Engineer: The target is large ribosomal subunit protein uL24 from Chlamydiia: MKKIKAEKAVYATKKIRKGDKVVAIAGNNKGQQGTVLKVIGDKVIVQGLNLRKRHVKRSQQNTAGGIIEMEKPIHVSNLSPSVNEGEPVKLKVKANDKGEKQLVYKDGDQDKVYRSLKKHNN

The starting minibinder is: GDEEDFFDFLETFRYLIQMFEDMEDVDPEDKEEFVENFEDTVDIMMIELFFYIAGADGGGSGESDAELYLFLQALKKELIDLFKYILDFVLKLQ

Structure prediction before any mutation:
Amino acid sequence: MKKIKAEKAVYATKKIRKGDKVVAIAGNNKGQQGTVLKVIGDKVIVQGLNLRKRHVKRSQQNTAGGIIEMEKPIHVSNLSPSVNEGEPVKLKVKANDKGEKQLVYKDGDQDKVYRSLKKHNN
Amino acid sequence: GDEEDFFDFLETFRYLIQMFEDMEDVDPEDKEEFVENFEDTVDIMMIELFFYIAGADGGGSGESDAELYLFLQALKKELIDLFKYILDFVLKLQ
């Protein structure tokens, strides 16, 4: 009847999150890399990618003026986790020697750590 | 503005509505994360709305765009405050 169990499982397996390095693999931003600023559902804000600019004159309320520059969302299907200079990688979950789960990728014959799966909440 | 910007807004709006429906399923221990996700959703929605409205071809006035930006930031705050209030109420009923 309700989809309560399925929704929790989806959040637990999400591989792109705030702070990850990603590269665009399709669309107008293909080949560009950036750091994830925000994720909502299937939409991702990536620093420096898909920028939209608007000229704004100075006013009494906005003395800074100039250009408003905002990242427009990119659909998650157009993004991949990346390493080095924007090389897309496939991530797998693997436990380290201490039993801690980590996202890893293959670099030749070796597995390298992309990041921990540990949450960073206060 | 642009037809594409409007559809982007609608897609984000649908996701925001889904988050209101999902409130009854939130574990209290996940409350803060759920609120953070809502805040990010509203932030994105306001960005999409800003460019839709500002892109409506009459938009070249820096003063009107600045006023729109500030208005949307204020509206974002009010919407987030309302969401938190309703979420607290929903969680108390469980």

Analyst: All structures and outcomes here are computed predictions about the binding interface, not measurements.

Engineer: Does the binder gain or lose affinity with glutamate 24 to lysine and glutamate 63 to lysine?

Analyst: Neither; predicted affinity is about unchanged. Position 24 has no stable partner either way, and Glu63 gives up only a glancing contact with the target's Lys57. The starting design remains the running best.

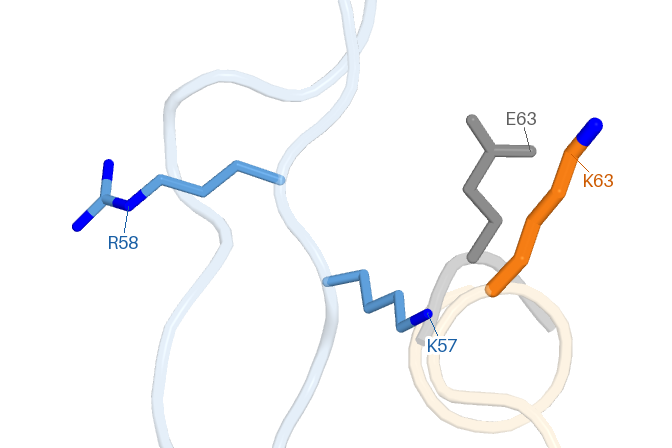
Binder glutamate 63 to lysine near target Lys57 and Arg58, with the old side chain gray, the new one orange and target residues blue. Only one of the repeated predictions is pictured each time, with dashes for its possible hydrogen bonds; some don't hold up in repeat predictions, and the text doesn't count them.

Engineer: Is a mutant with glutamate 11 to alanine, glutamate 33 to lysine and glutamate 63 to alanine a poorer binder?

Analyst: No, it is predicted to be equivalent, and is not kept. Ala11 loses a salt bridge to target Lys43, which seems dispensable here. Lys33 and Ala63 only graze the target.

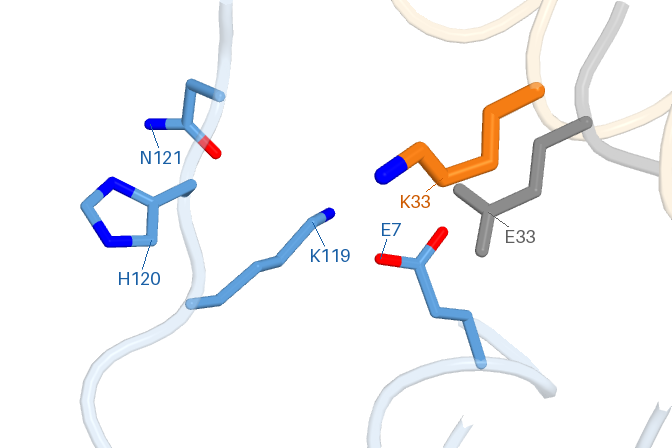
Binder glutamate 33 to lysine, near target Lys119 and His120.

Engineer: After aspartate 22 to lysine and aspartate 65 to tryptophan, does it bind more or less avidly?

Analyst: Apparently neither in the model, so the running best stands. Lys22 removes a like-charge pairing with target Glu7, while Trp65 lies against target Arg54 in place of a salt bridge. Gains and losses may cancel.

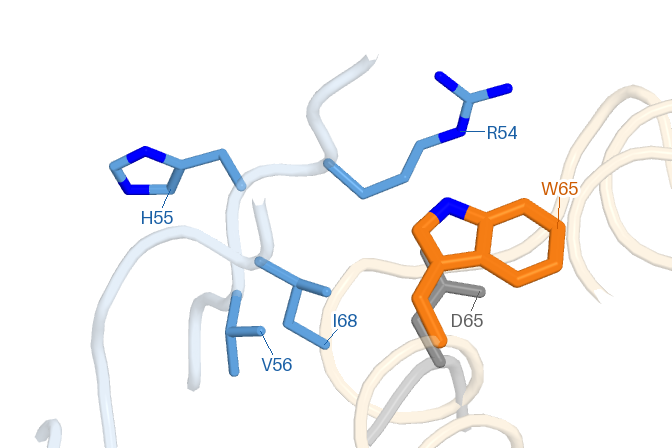
Binder aspartate 65 to tryptophan, near target Arg54, Val56 and Ile68.

Engineer: Do aspartate 8 to leucine, threonine 12 to lysine and aspartate 40 to glutamine make a better or a worse binder?

Analyst: A worse one, by prediction, with no reliable placement on the target. Asp8 and Thr12 originally hydrogen-bond to target Lys43, and Asp8 also pairs with target Lys72. Removing two acids and adding a lysine plausibly suits this basic surface poorly.

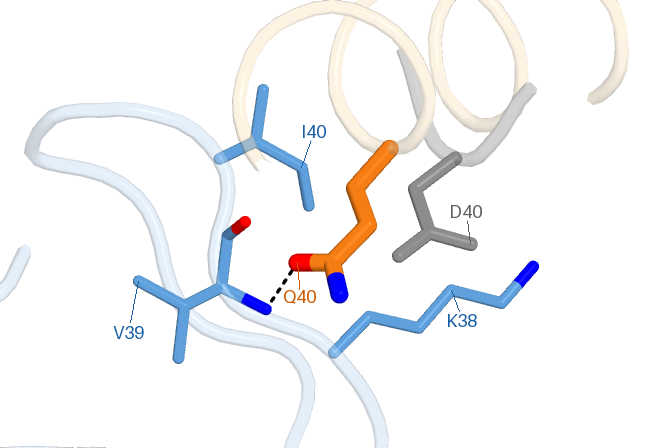
Binder aspartate 40 to glutamine, near target Lys38, Val39 and Ile40.

Engineer: Would glutamate 33 to glutamine with leucine 70 to serine make binding weaker or stronger?

Analyst: Probably neither; computed binding is roughly equal, and neither is kept. Position 33 stays unengaged, and Ser70 loses leucine's contact with target Gln61, which apparently matters little.

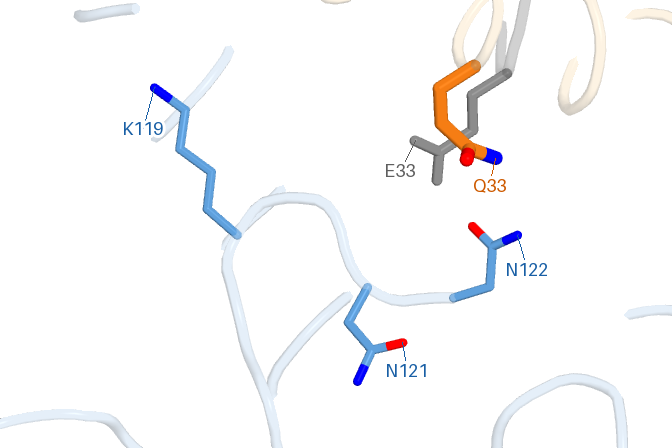
Binder glutamate 33 to glutamine, near target Lys119, Asn121 and Asn122.

Engineer: What do glutamate 48 to lysine and glycine 59 to threonine do to the strength of the complex?

Analyst: They are predicted to weaken it, leaving its arrangement uncertain. Glu48, on the binder's second helix, forms a salt bridge with target Lys43, so lysine could turn attraction into repulsion. Gly59 sits in a loop with no lasting target contact.

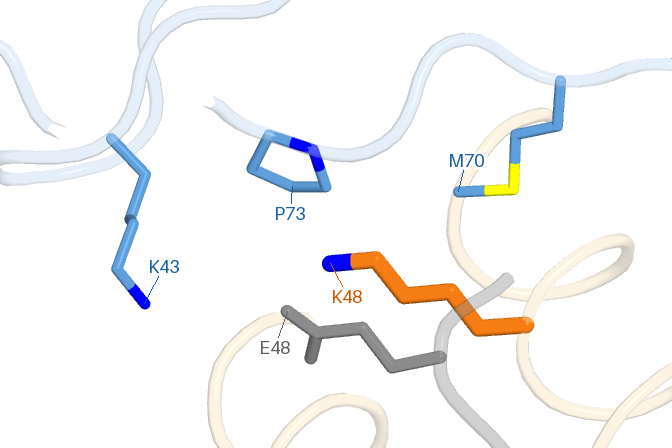
Binder glutamate 48 to lysine, near target Lys43, Met70 and Pro73.

Engineer: Tell me whether glutamate 33 to isoleucine with asparagine 37 to glutamine gains or loses affinity.

Analyst: It gains predicted affinity and becomes the running best. Both new side chains, on the second helix, rest against target Val10. Where Asn37 only brushes target Ile40, Gln37 hydrogen-bonds to the backbone of target Ala9 and Val10, perhaps thanks to its extra reach. Either replacement could be responsible.

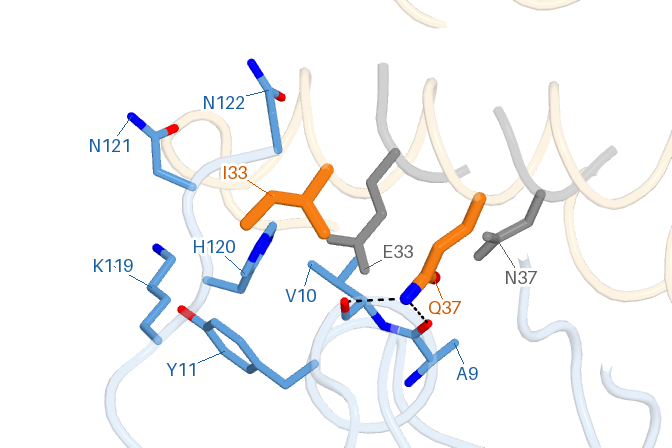
Binder glutamate 33 to isoleucine and asparagine 37 to glutamine, near target Ala9, Val10 and Tyr11.

Engineer: Is a mutant with glutamate 29 to glutamine, aspartate 40 to threonine and phenylalanine 50 to tyrosine a poorer binder than the running best?

Analyst: Yes, far poorer in the prediction, with no dependable bound structure. Threonine cannot keep Asp40's salt bridge to target Lys18, and tyrosine adds a hydroxyl where Phe50 nestles against target Arg54, Ile68 and Met70. Either could hurt, whereas Glu29 has no regular partner to lose.

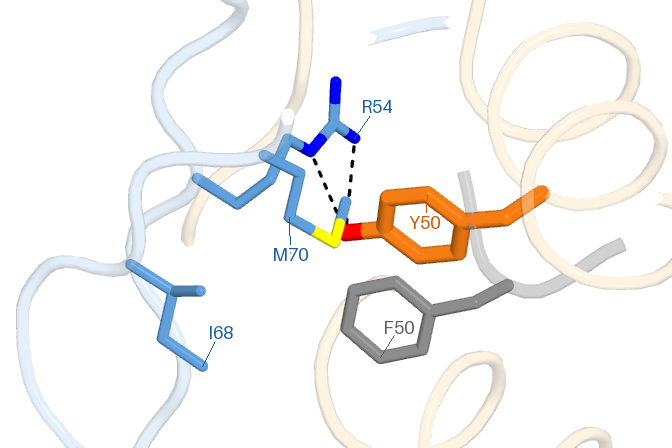
Binder phenylalanine 50 to tyrosine, near target Arg54, Ile68 and Met70.

Engineer: After isoleucine 33 to glutamine and glutamate 48 to lysine, is binding more or less avid?

Analyst: Far less avid, the model suggests, and the binder's position is unresolved. Ile33's contact with target Val10 is at stake, but both mutants carrying Lys48 fare badly, which points toward the charge reversal beside target Lys43.

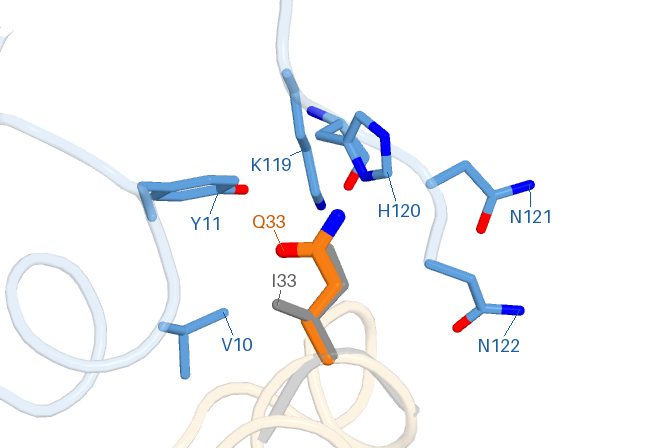
Binder isoleucine 33 to glutamine, laid onto the earlier design's pose near target Val10 and Tyr11.

Engineer: Could you assess whether glutamate 32 to serine with glutamine 37 to phenylalanine makes a better or a worse binder?

Analyst: A far worse one, as computed, with no trustworthy geometry. Phenylalanine's side chain cannot make Gln37's hydrogen bonds to the target backbone, which may matter in this design. Glu32 has no persistent target contact, though serine could destabilize its helix.

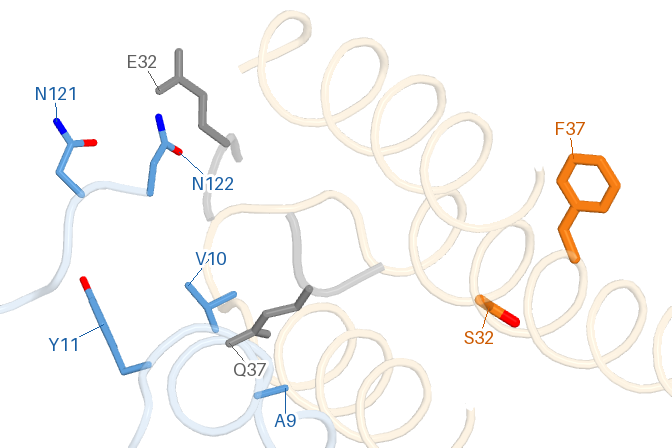
Binder glutamine 37 to phenylalanine and glutamate 32 to serine, laid onto the earlier design's pose near target Ala9, Val10 and Tyr11.

Engineer: Would aspartate 40 to methionine with isoleucine 44 to valine bind more weakly or more strongly?

Analyst: More weakly, going by the prediction. Val44 still meets target Ile40 and Ile45, but the binder's positions 36 and 40 both lose salt bridges to target Lys18, and Phe50 parts from target Met70. Bridges regained by the binder's Asp5 and Asp8 apparently do not compensate.

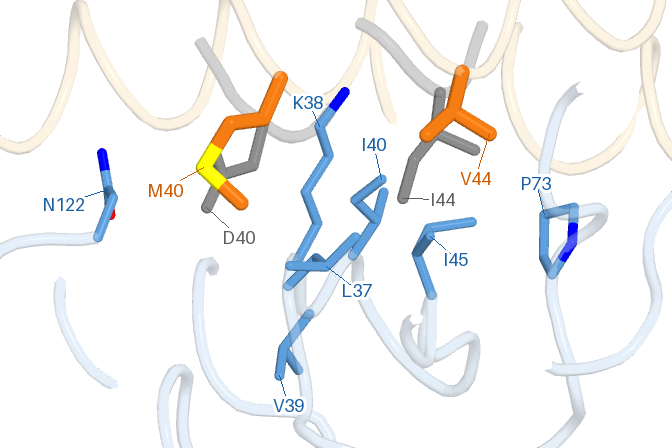
Binder isoleucine 44 to valine and aspartate 40 to methionine, near target Lys38, Ile40 and Ile45.

Engineer: What do tyrosine 15 to lysine and glutamate 36 to aspartate do to the complex?

Analyst: They weaken it greatly in the model, and no clear binding mode emerges. Tyr15, on the first helix, covers target Ile40 and Gly41, a job probably ill-suited to a charged lysine. The shorter Asp36 might also miss Glu36's partner, target Lys18.

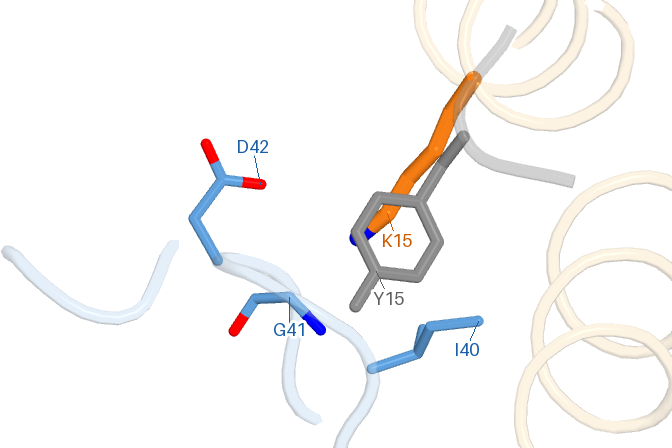
Binder tyrosine 15 to lysine, near target Ile40, Gly41 and Asp42.

Engineer: Does a mutant with aspartate 5 to tyrosine, glutamate 11 to glutamine and aspartate 22 to glycine gain or lose affinity?

Analyst: It loses predicted affinity. Tyr5 touches target Lys72 without the former salt bridge, and Gln11 gives up the bridge to target Lys43. Since alanine is tolerated at 11 earlier, the cause may be the combined loss of charge, or glycine loosening the helix.

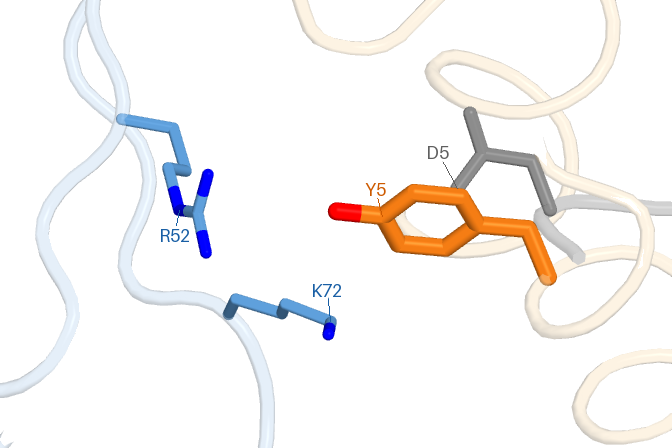
Binder aspartate 5 to tyrosine, near target Arg52 and Lys72.

Engineer: Do aspartate 25 to asparagine, isoleucine 33 to glutamate and alanine 66 to leucine give a poorer binder?

Analyst: No, a far better one by prediction, and it becomes the running best. Leu66, on the third helix, reaches target Val56 and Ile68, nonpolar surface that alanine leaves unused, and the binder's Glu63 gains a hydrogen bond to target Ser59. Asn25 and the restored Glu33 only skim the target. Leucine is the most visible explanation, but its effect is not isolated.

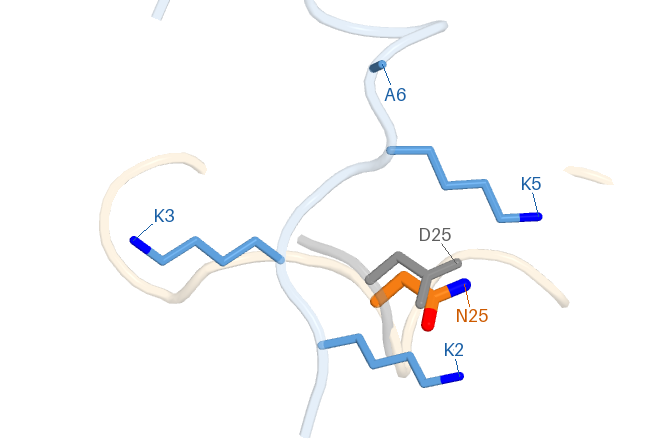
Binder aspartate 25 to asparagine, near target Lys2, Lys5 and Ala6.

Engineer: After glutamine 37 to asparagine and alanine 54 to proline, does it bind more or less avidly?

Analyst: Less avidly, it seems from the model. Both positions make only marginal contact before and after, so their contacts do not explain it. Proline may distort the second helix, and the binder's Glu48 and Tyr69 lose packing against target Pro73 and Met70, respectively.

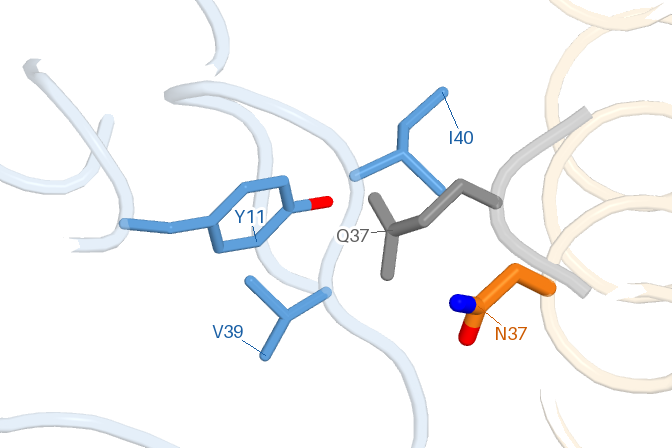
Binder glutamine 37 to asparagine, near target Tyr11, Val39 and Ile40.

Engineer: Do aspartate 5 to glutamate and glutamine 37 to phenylalanine turn this into a better or a worse binder?

Analyst: A better one, as predicted, and both carry forward. Glu5 keeps the salt bridge to target Lys72. Phe37 settles against target Ala6, Tyr11 and Ala12, while the binder's Tyr15, Gln18 and Met19 gather around that tyrosine. Unlike in the earlier phenylalanine mutant, Gln37 has no backbone hydrogen bonds left to lose and Glu32 is retained, which may explain the contrast.

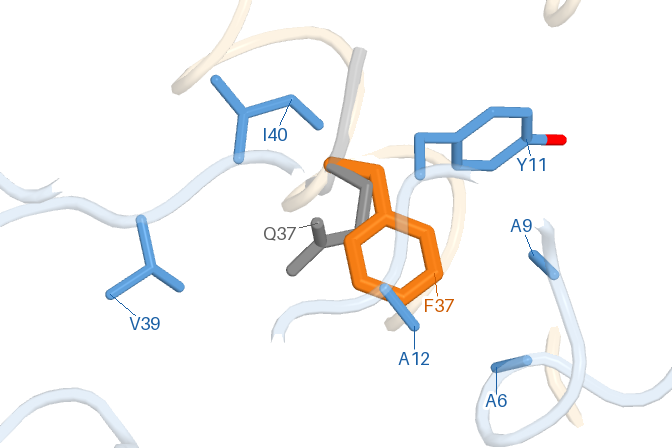
Binder glutamine 37 to phenylalanine, near target Ala6, Tyr11 and Ala12.

Engineer: Would aspartate 8 to glutamate, phenylalanine 37 to glutamine and alanine 54 to isoleucine make binding weaker or stronger?

Analyst: Most likely weaker, as computed. Glu8 preserves the backbone hydrogen bond with target Lys43, and Ile54 adds packing against target Arg54. Gln37 bonds to the backbone of target Val39, but both it and the binder's Met19 leave target Tyr11, suggesting that the aromatic cluster is worth more.

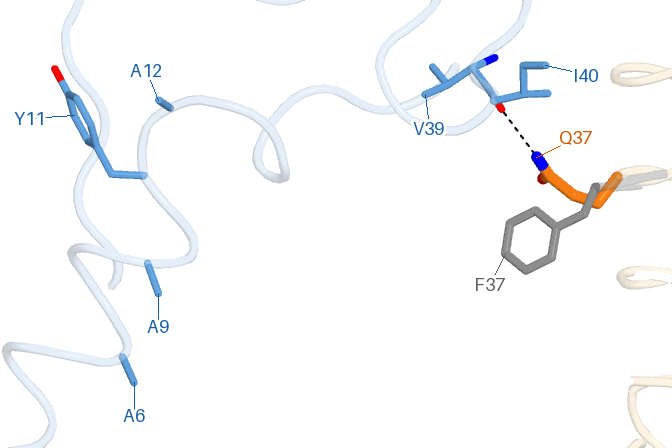
Binder phenylalanine 37 to glutamine, near target Tyr11, Ala12 and Val39.

Engineer: Which design is best overall?

Analyst: The one carrying aspartate 5 to glutamate, aspartate 25 to asparagine, asparagine 37 to phenylalanine and alanine 66 to leucine. It is predicted to bind far better than the start, with a confidently modelled interface: GDEEEFFDFLETFRYLIQMFEDMENVDPEDKEEFVEFFEDTVDIMMIELFFYIAGADGGGSGESDLELYLFLQALKKELIDLFKYILDFVLKLQ

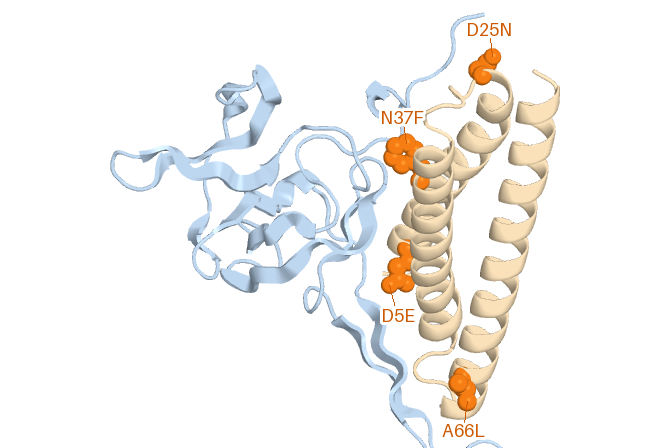
The whole final complex, with the target pale blue, the binder pale orange and side chains that differ from the start as orange spheres.

Engineer: What does this target want from a binder?

Analyst: The predictions favor acids facing its lysines: binder Glu48 at target Lys43, Asp40 at Lys18, and an acid at position 5 by Lys72. They also favor aromatic and aliphatic cover for its nonpolar patches. Binder Tyr15 and Ile44 cover target Ile40, binder Phe50, Phe51 and Tyr69 surround target Met70, and binder Leu66 meets target Val56. Binder Phe37 suits target Tyr11, though that depends on the surrounding sequence.

They disfavor lysine at binder positions 12, 15 and 48, losing the acid at 40, and proline at 54. Because the replacements come in groups, each of these preferences remains an inference.